# Fitting a helical minibinder to a ribosome recycling factor domain

A protein surface that mixes nonpolar and charged groups poses two problems at once: its hydrocarbon must be covered without crowding, and its charges need either partners or water. The target here, a ribosome recycling factor domain-containing protein from Alphaproteobacteria, presented such a surface along a long helix and neighbouring loops. The binder was a 64-residue design with two helices.

Target sequence: MGLRAGRANPAMLEPIMVDAYGSKMPLNQVGNVSAPESRLLTVSVWDASMAPAVEKAIRESDLGLNPMAEGGLIRVPIPDLSEERRKDMVKVAARYAEACKVAMRNIRRDGIEIARKAEKKG

Starting binder: MLEKLREAFEAGSRSLRMAIPLFEFYADDDPDDEEEETARAIAEAKKDADEARAELEKLKALLQ

The two are predicted to dock like this:
């Protein structure tokens, strides 16, 4: 089998943004994320009325997760995917990594140019 | 201008934080060449983020 034995890590949900109070905010700011089991994440929302929004945000993420809300607690089982589906998720990771690389290289290029212009004025 | 670069940095950082858990959870313990390329891309993204952060700190100091 050679699959990575994935262990649920609250950091998996960290990048998820939730529509809360008229704005988007990180999931960890609307609730507490825990990993009570190796293939289970839970989110305990501070405000139970936010549970549907948190559930929707997790479901619509690119992480392949199907959350289940139980009042103010959202249970997020970590699925055991087929090899083909697993490889697809790894390709999604590659797309995010490349997007980061492009973004950071643009920032560095623009920052160097701004610094160069500032030095010419002085 | 510096604020726009900081906002772009935060957006790029979110992309990296998506990539890491997807790879760590779904990649094979015995990765093939394609998965190794992805691991390299993540490492490069981490390095690029560190360099972008350093550039922003330099700009902050220069523009004060």
């Amino acid at each position: 089998m050679g699959l990575r034995a994935g262990r649920a890590n609250p950091a998996m949900l960290e990048p998820i943004m939730v529509d809360a109070y008229g704005s988007k905010m990180p999931l960890n700011q609307v609730g507490n994320v825990s990993a009570p089991e190796s293939r289970l994440l839970t989110v305990s929302v501070w405000d139970a009325s936010m549970a549907p929004a948190v559930e929707k945000a997790i479901r619509e993420s690119d992480l392949g997760l199907n959350p289940m809300a139980e009042g103010g607690l959202i249970r997020v089982p970590i699925p055991d995917l087929s090899e083909e589906r697993r490889k697809d998720m790894v390709k999604v990771a590659a797309r995010y990594a490349e997007a980061c690389k492009v973004a950071m290289r643009n920032i560095r290029r623009d920052g160097i140019e701004i610094a160069r212009k500032a030095e010419k004025k002085g | 201008m510096l604020e726009k670069l900081r906002e772009a940095f935060e957006a790029g950082s979110r992309s990296l934080r998506m990539a890491i858990p997807l790879f760590e959870f779904y990649a094979d313990d015995d990765p093939d060449d394609e998965e190794e390329e992805t691991a390299r891309a993540i490492a490069e993204a981490k390095k690029d983020a560190d360099e972008a952060r350093a550039e922003l700190e330099k700009l902050k100091a220069l523009l004060q």

All structures and binding outcomes described here were computed, and none was measured. Each step was compared with the reference, the best design up to that point. Mutated residues always belong to the binder, and the residues they touch belong to the target.

## 1. A8R

Ala8, in the binder's first helix, lay against target Ile107. Compared with the reference, A8R produced equivalent predicted binding and was not kept. Arginine retained that contact and formed a salt bridge with Asp110, while binder Phe9 lost touch with Ile107. The ion pair may have been offset by that loss or by the cost of shedding water.

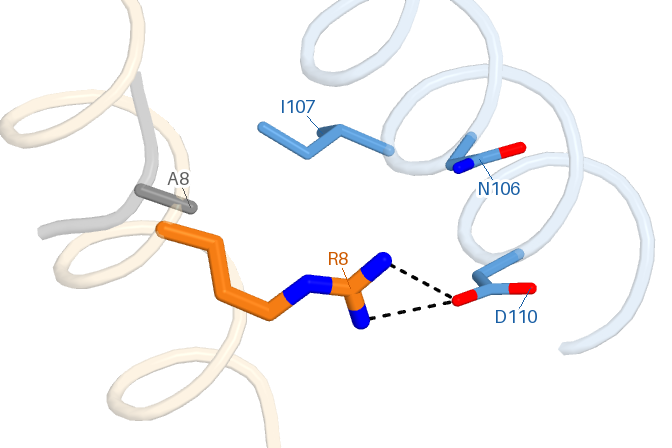
A8R near target Asn106, Ile107 and Asp110, with the old side chain in gray, the new one in orange and target residues in blue. Dashes in these pictures mark polar contacts in a single prediction; the text counts only contacts that most of the models share.

## 2. E34Q

Glu34, in the second helix, only grazed target Lys91. Once E34Q was introduced, the binder was predicted to be neither tighter nor weaker, and the reference stood. Glutamine rested against Lys91, suggesting that a negative charge was dispensable here.

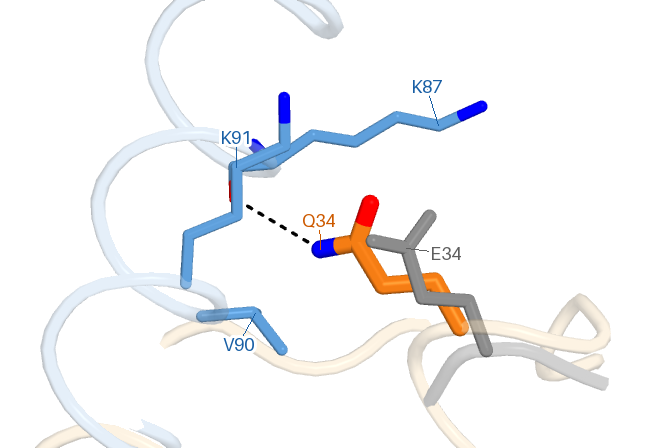
E34Q beside target Lys87, Val90 and Lys91.

## 3. M1E/A8R/E34T

Met1, at the binder's N-terminus, touched target Ile114, while Ala8 met Ile107 and Glu34 lay at the fringe of Lys91. Predicted binding with M1E/A8R/E34T held, and the set was dropped. Arg8 again paired with Asp110, but Glu1 scarcely reached Ile114 and Thr34 found no lasting partner. These positions appeared tolerant, although opposing effects could have cancelled.

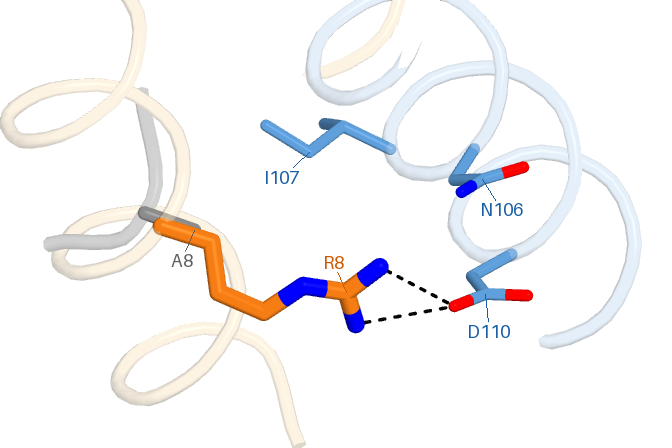
A8R with target Asn106, Ile107 and Asp110.

## 4. M1E/A8R

This pair replaced the binder's nonpolar contacts to Ile114 and Ile107 with charged side chains. In the prediction, M1E/A8R matched the reference, which stayed in place. Glu1 leaned on Ile114 and Arg8 bridged to Asp110, while binder Asp28 lost its salt bridge to target Arg86. Since A8R alone had been neutral, the terminal methionine probably contributed little.

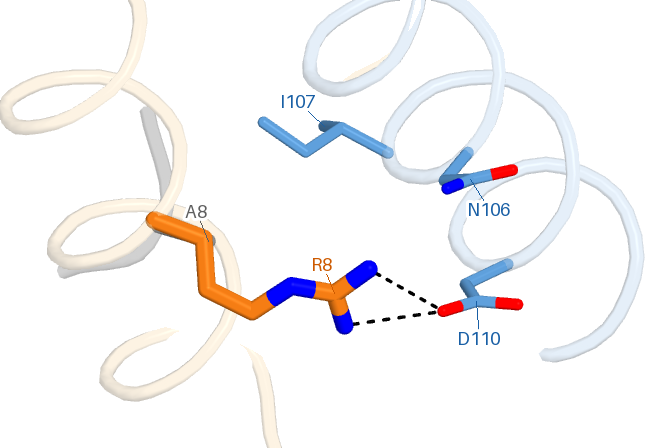
A8R alongside target Asn106, Ile107 and Asp110.

## 5. A8Q/A41V

Ala8 touched Ile107, and Ala41, in the second helix, barely reached Ala97, Glu98 and Lys101. When the A8Q/A41V variant was set against the reference, its computed binding was indistinguishable, and it was not retained. Gln8 kept the Ile107 contact and Val41 settled on Ala97 and Glu98. Binder Thr38 and Met18 drew away from target Ala93 and Leu63, respectively, so the added bulk may merely have redistributed the packing.

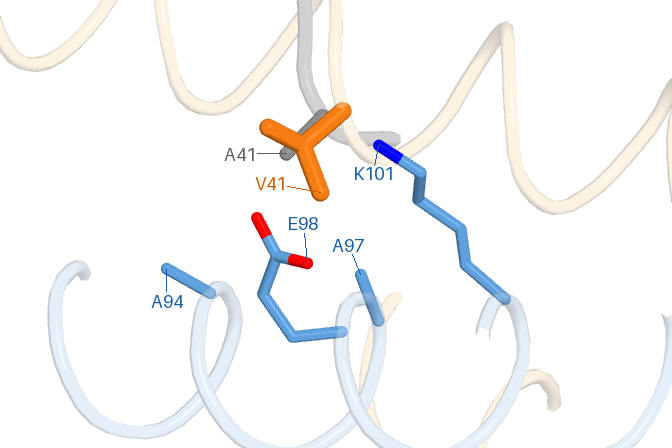
A41V facing target Ala94, Ala97, Glu98 and Lys101.

## 6. G12L/L59S

Gly12, in the first helix, skimmed Cys100, Ala103 and Met104. Leu59, late in the second, covered Ile114 and Ala115. G12L/L59S produced looser predicted binding than the reference and was discarded.

Leu12 packed against the residues glycine had skimmed, but binder Ser15 and Ala19 lost contacts nearby, as though the helix had been propped away. Ser59 hydrogen-bonded to the backbone of Gly111 but released Ala115. Either crowding or lost nonpolar cover could explain the result.

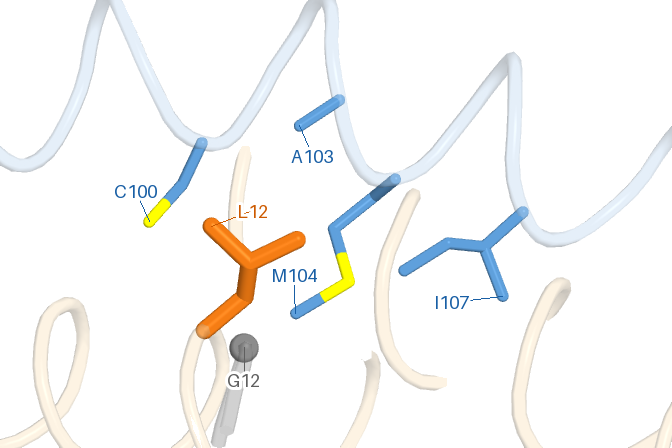
G12L opposite target Cys100, Ala103, Met104 and Ile107.

## 7. D30K

Asp30, in the loop between the binder's helices, had no persistent contact with the target. With D30K, the design became neither a tighter nor a weaker binder in the model, and the reference was unchanged. Lysine also found no partner, which probably explains why reversing the charge mattered so little.

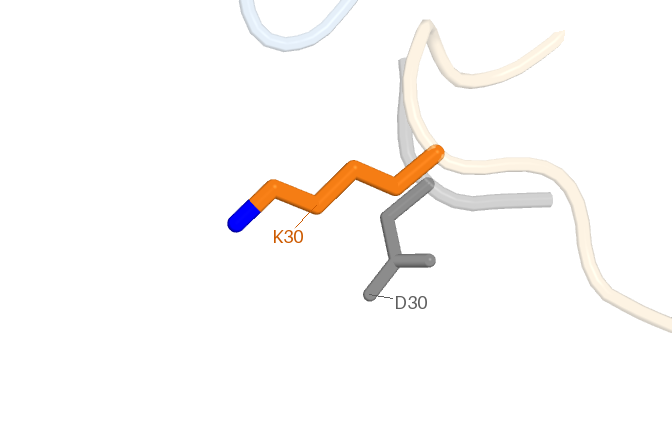
D30K, with no target residue near enough to be drawn.

## 8. P21A/D30K/D48E

Pro21, in the first helix, touched Met12, and Asp30 had no partner. Asp48, in the second helix, lay on Met104 and formed a salt bridge with Arg105. Predicted binding with P21A/D30K/D48E improved, and this design became the reference.

Ala21 contacted Asn9 and Ala11 as well as Met12. Glu48, longer than aspartate by a methylene group, paired with both Arg105 and Arg108 and also rested on Lys101. Lys30 remained free and had been neutral alone. The gain therefore probably came from the glutamate's reach, from replacing a proline that could not donate a helical hydrogen bond, or from both.

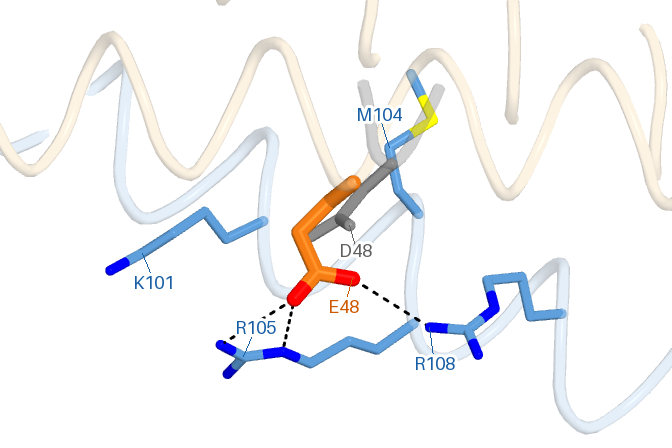
D48E among target Lys101, Met104, Arg105 and Arg108.

## 9. A8R/L22W/L59Y

Ala8 touched Ile107, and Leu59 covered Ile114 and Ala115. Leu22, in the first helix, sat in a nonpolar patch formed by Met12, Leu63, Val92 and Ala93. A8R/L22W/L59Y was predicted to underperform the reference and was set aside.

Trp22 hydrogen-bonded to the backbone of Met12 and reached Leu65, Ile78 and Met89, but left Val92 and Ala93. Tyr59 exchanged Ile114 for Gly111 and Ile112. Arg8 formed its usual salt bridge and had been harmless earlier, so suspicion fell on the aromatic rings, which may have been too large for sites that suited leucine.

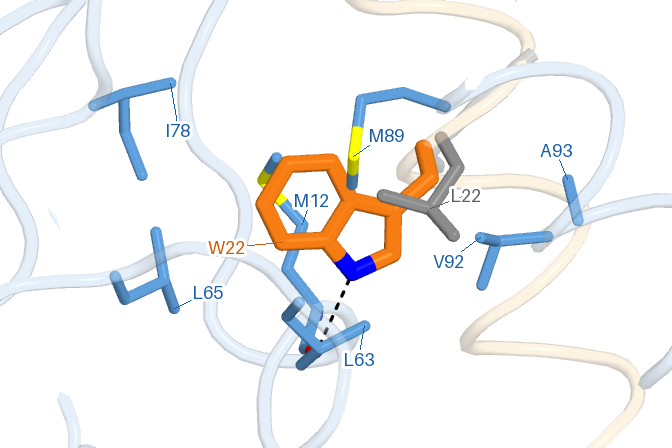
L22W amid target Met12, Leu63, Leu65, Ile78, Met89, Val92 and Ala93.

## 10. M18Y/A45E

Met18, in the first helix, contacted Met12, Pro15, Leu63 and Tyr96. Ala45, in the second, faced Ala97 and Cys100. Against the reference, the modelled binding of M18Y/A45E was inferior, and neither mutation was kept.

Tyr18 did not reach Leu63, and binder Leu22 lost that contact too. Glu45 added a hydrogen bond to the backbone of Lys101 but brought a charge against a nonpolar surface. The rigid ring, the cost of desolvating the carboxylate, or both may have been responsible.

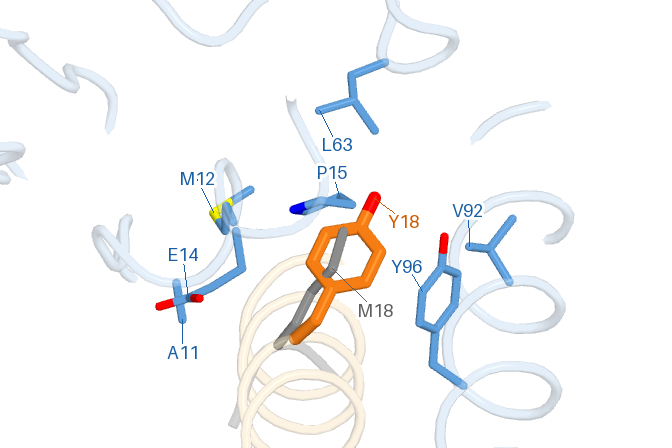
M18Y near target Met12, Pro15, Leu63 and Tyr96.

## 11. S15L/E34T

Ser15, in the first helix, touched Tyr96, and in this reference Glu34 formed a salt bridge with Lys91. S15L/E34T produced tighter predicted binding, and both mutations were carried forward.

Leu15 spread across Tyr96, Ala99 and Cys100, giving a nonpolar patch a hydrocarbon partner in place of a hydroxyl group. Thr34 lay on Val90 and Lys91, and binder Thr38 gained a hydrogen bond to the backbone of Val90. E34T had belonged to a neutral set in step 3, making leucine the likelier source of the gain, though neither was tested alone.

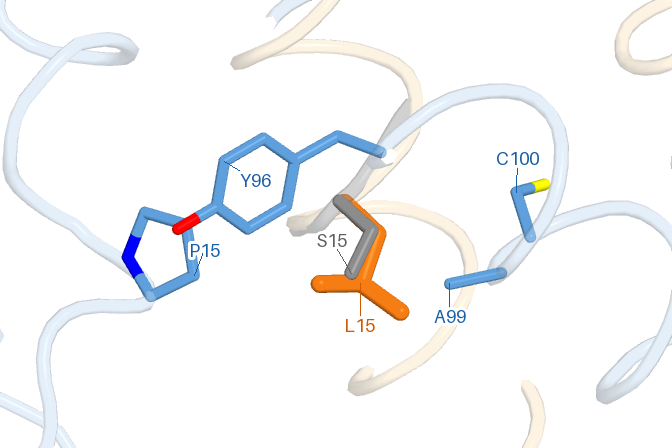
S15L with target Pro15, Tyr96, Ala99 and Cys100.

## 12. E51K

Glu51, in the second helix, formed a salt bridge with Arg108. Once E51K was introduced, the binder was expected to be neither tighter nor weaker, and Glu51 was retained. Lysine lay against Arg108 despite their like charges. The original pair was perhaps worth little because binder Glu48 also engaged that arginine.

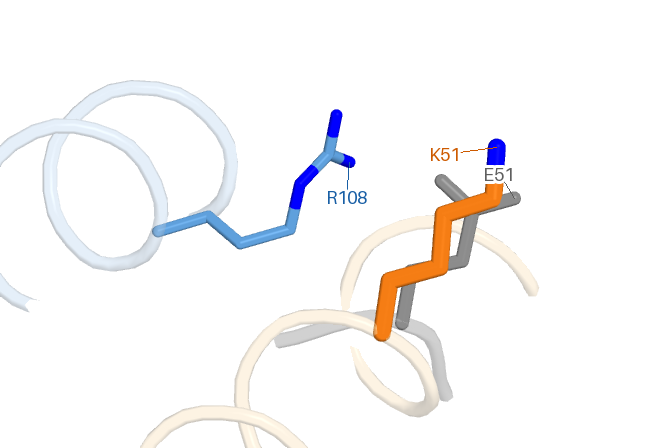
E51K next to target Arg108.

## 13. F9I/L22Y/F25Y

All these positions lay in the first helix. Phe9 covered Met104 and Ile107, while Leu22 touched Met12, Leu63, Ala93 and Tyr96. Phe25 nestled among Gly6, Arg7, Ala8, Met12, Arg39 and Ile78. Predicted binding with F9I/L22Y/F25Y worsened sharply, and the reference stood.

Ile9 kept the same partners. Tyr22, like the earlier tryptophan, hydrogen-bonded to the backbone of Met12 and left Ala93, and it also lost Tyr96. Tyr25 formed hydrogen bonds to Arg39 and the backbone of Ile78. These bonds may not have repaid the burial of hydroxyl groups and the displaced packing, although no single mutation could be blamed.

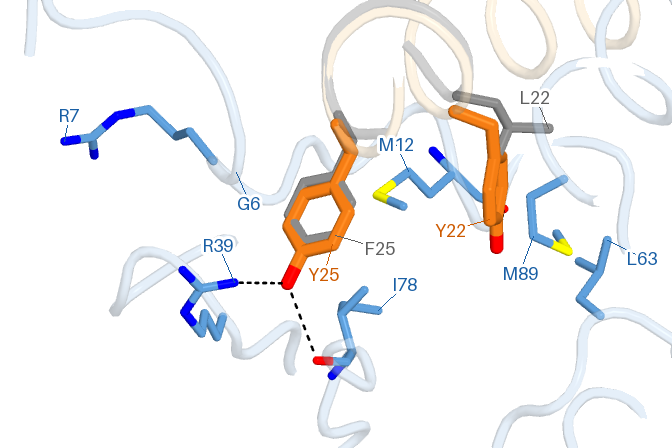
F25Y and L22Y among target Gly6, Arg7, Met12, Arg39, Leu63, Ile78 and Met89.

## 14. A19S

Ala19, in the first helix, fitted against Ala93, Tyr96 and Ala97. A19S matched the reference in predicted binding and was not adopted. Serine preserved these contacts and hydrogen-bonded to the backbone of Ala93. It was apparently small enough to fit, and the new bond may just have balanced the cost of its polarity.

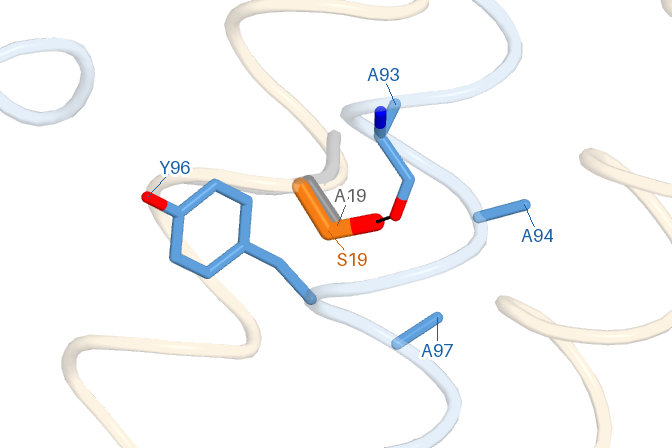
A19S facing target Ala93, Ala94, Tyr96 and Ala97.

## 15. A19G/A21Q/A49K

Ala19 touched Ala93, Tyr96 and Ala97, and Ala21 touched Asn9, Ala11 and Met12. Ala49, in the second helix, met Met104. Set against the reference, the A19G/A21Q/A49K variant showed far inferior computed binding and was rejected.

Gly19 hardly reached the target, Gln21 abandoned alanine's partners for Pro15, and Lys49 placed a charged side chain against Met104. The alanines had probably allowed a close fit, which could be spoiled by either removing or adding bulk. Their separate contributions remained unresolved.

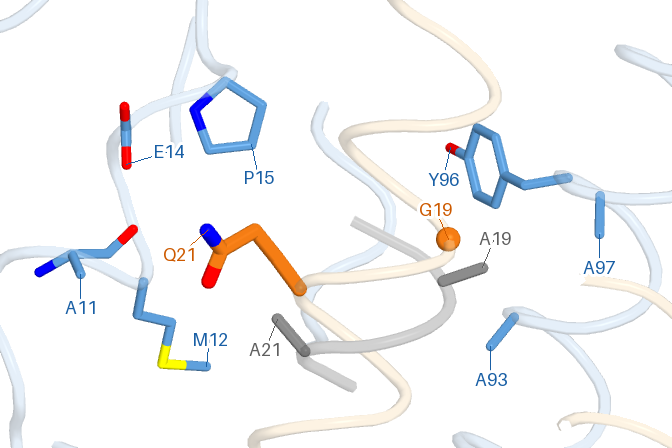
A21Q and A19G near target Ala11, Met12, Pro15, Ala93, Tyr96 and Ala97.

## 16. M18G

Met18 lay against Met12, Pro15, Leu63 and Tyr96. Compared with the reference, M18G produced tighter predicted binding and took its place.

Glycine only brushed Ala11, Pro15 and Tyr96, so its own contacts did not explain the gain. Elsewhere, binder Arg17 reached target Glu14 and binder Leu22 regained Val92. Removing the side chain may have let its neighbours settle, a reading consistent with the loss seen when tyrosine occupied this position in step 10.

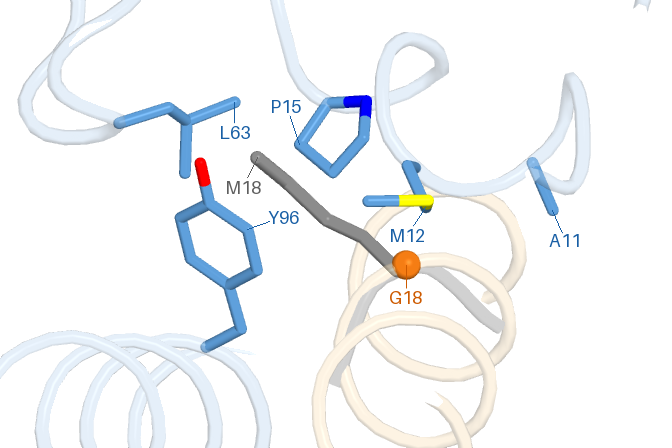
M18G beside target Ala11, Met12, Pro15, Leu63 and Tyr96.

## 17. F9L

Phe9 covered Met104 and Ile107. With F9L, predicted binding became neither tighter nor weaker, and phenylalanine stayed. Leucine kept both partners, suggesting that this patch needed nonpolar cover but not specifically an aromatic ring.

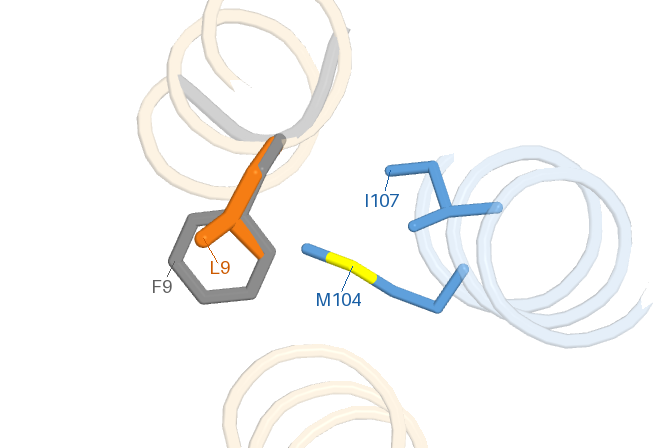
F9L against target Met104 and Ile107.

## 18. R14N/E48V/L59Y

Arg14, in the first helix, touched Glu14 and Pro26 of the target. Glu48 paired with Arg105 and Arg108, and Leu59 covered Ile114 and Ala115. Predicted binding with R14N/E48V/L59Y worsened greatly, and the set was discarded.

Asn14 lost Pro26. Val48 still touched Lys101 and Met104 but could form no salt bridges, and Tyr59 again left Ile114. Losing the carboxylate beside the arginines was a plausible cause, although the other mutations may have shared in it.

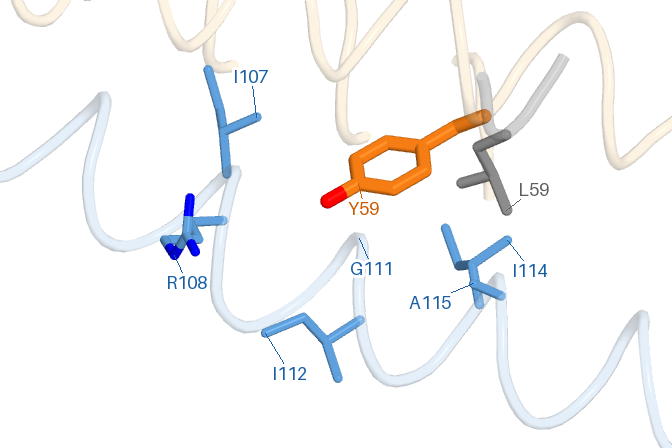
L59Y near target Ile107, Arg108, Gly111, Ile112, Ile114 and Ala115.

## The resulting design

The best design came from step 16 and carried S15L/M18G/P21A/D30K/E34T/D48E. It was predicted to bind far better than the starting binder, with a confidently modelled interface.

Final binder: MLEKLREAFEAGSRLLRGAIALFEFYADDKPDDTEEETARAIAEAKKEADEARAELEKLKALLQ

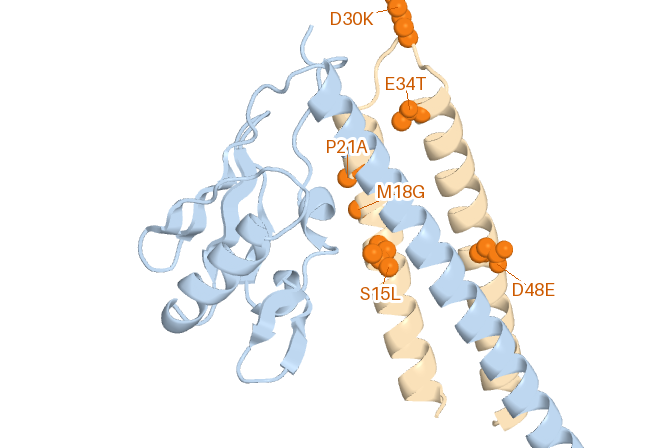
The final complex, with the target in pale blue, the binder in pale orange and side chains that differ from the start as orange spheres.

## What the target wants from a binder

The predictions favored a closely fitting nonpolar core. Binder Leu15 covered target Tyr96, Ala99 and Cys100, Leu22 occupied the patch around Leu63 and Val92, and Phe25 lay between Met12 and Ile78. Farther along, phenylalanine or leucine at position 9 covered Met104 and Ile107, and Leu59 covered Ile114 and Ala115. Small residues were favored where the chains came close: glycine at 18, alanine or serine at 19, and probably alanine at 21.

Acidic side chains suited the target's basic groups, notably binder Glu48 at Arg105 and Arg108. Binder Asp28 and Glu35 paired with Arg86 throughout most of the comparisons without being mutated, so their worth was untested. Binder positions 1, 8, 30 and 51 tolerated changes of charge.

The predictions argued against larger aromatics at binder positions 18, 22 and 59, added bulk at 12, charges at 45 and 49, and loss of the acid at 48, although each was tested only alongside other mutations. A new hydrogen bond or salt bridge did not by itself ensure a predicted gain, and the models gave no reason to sacrifice close packing for one.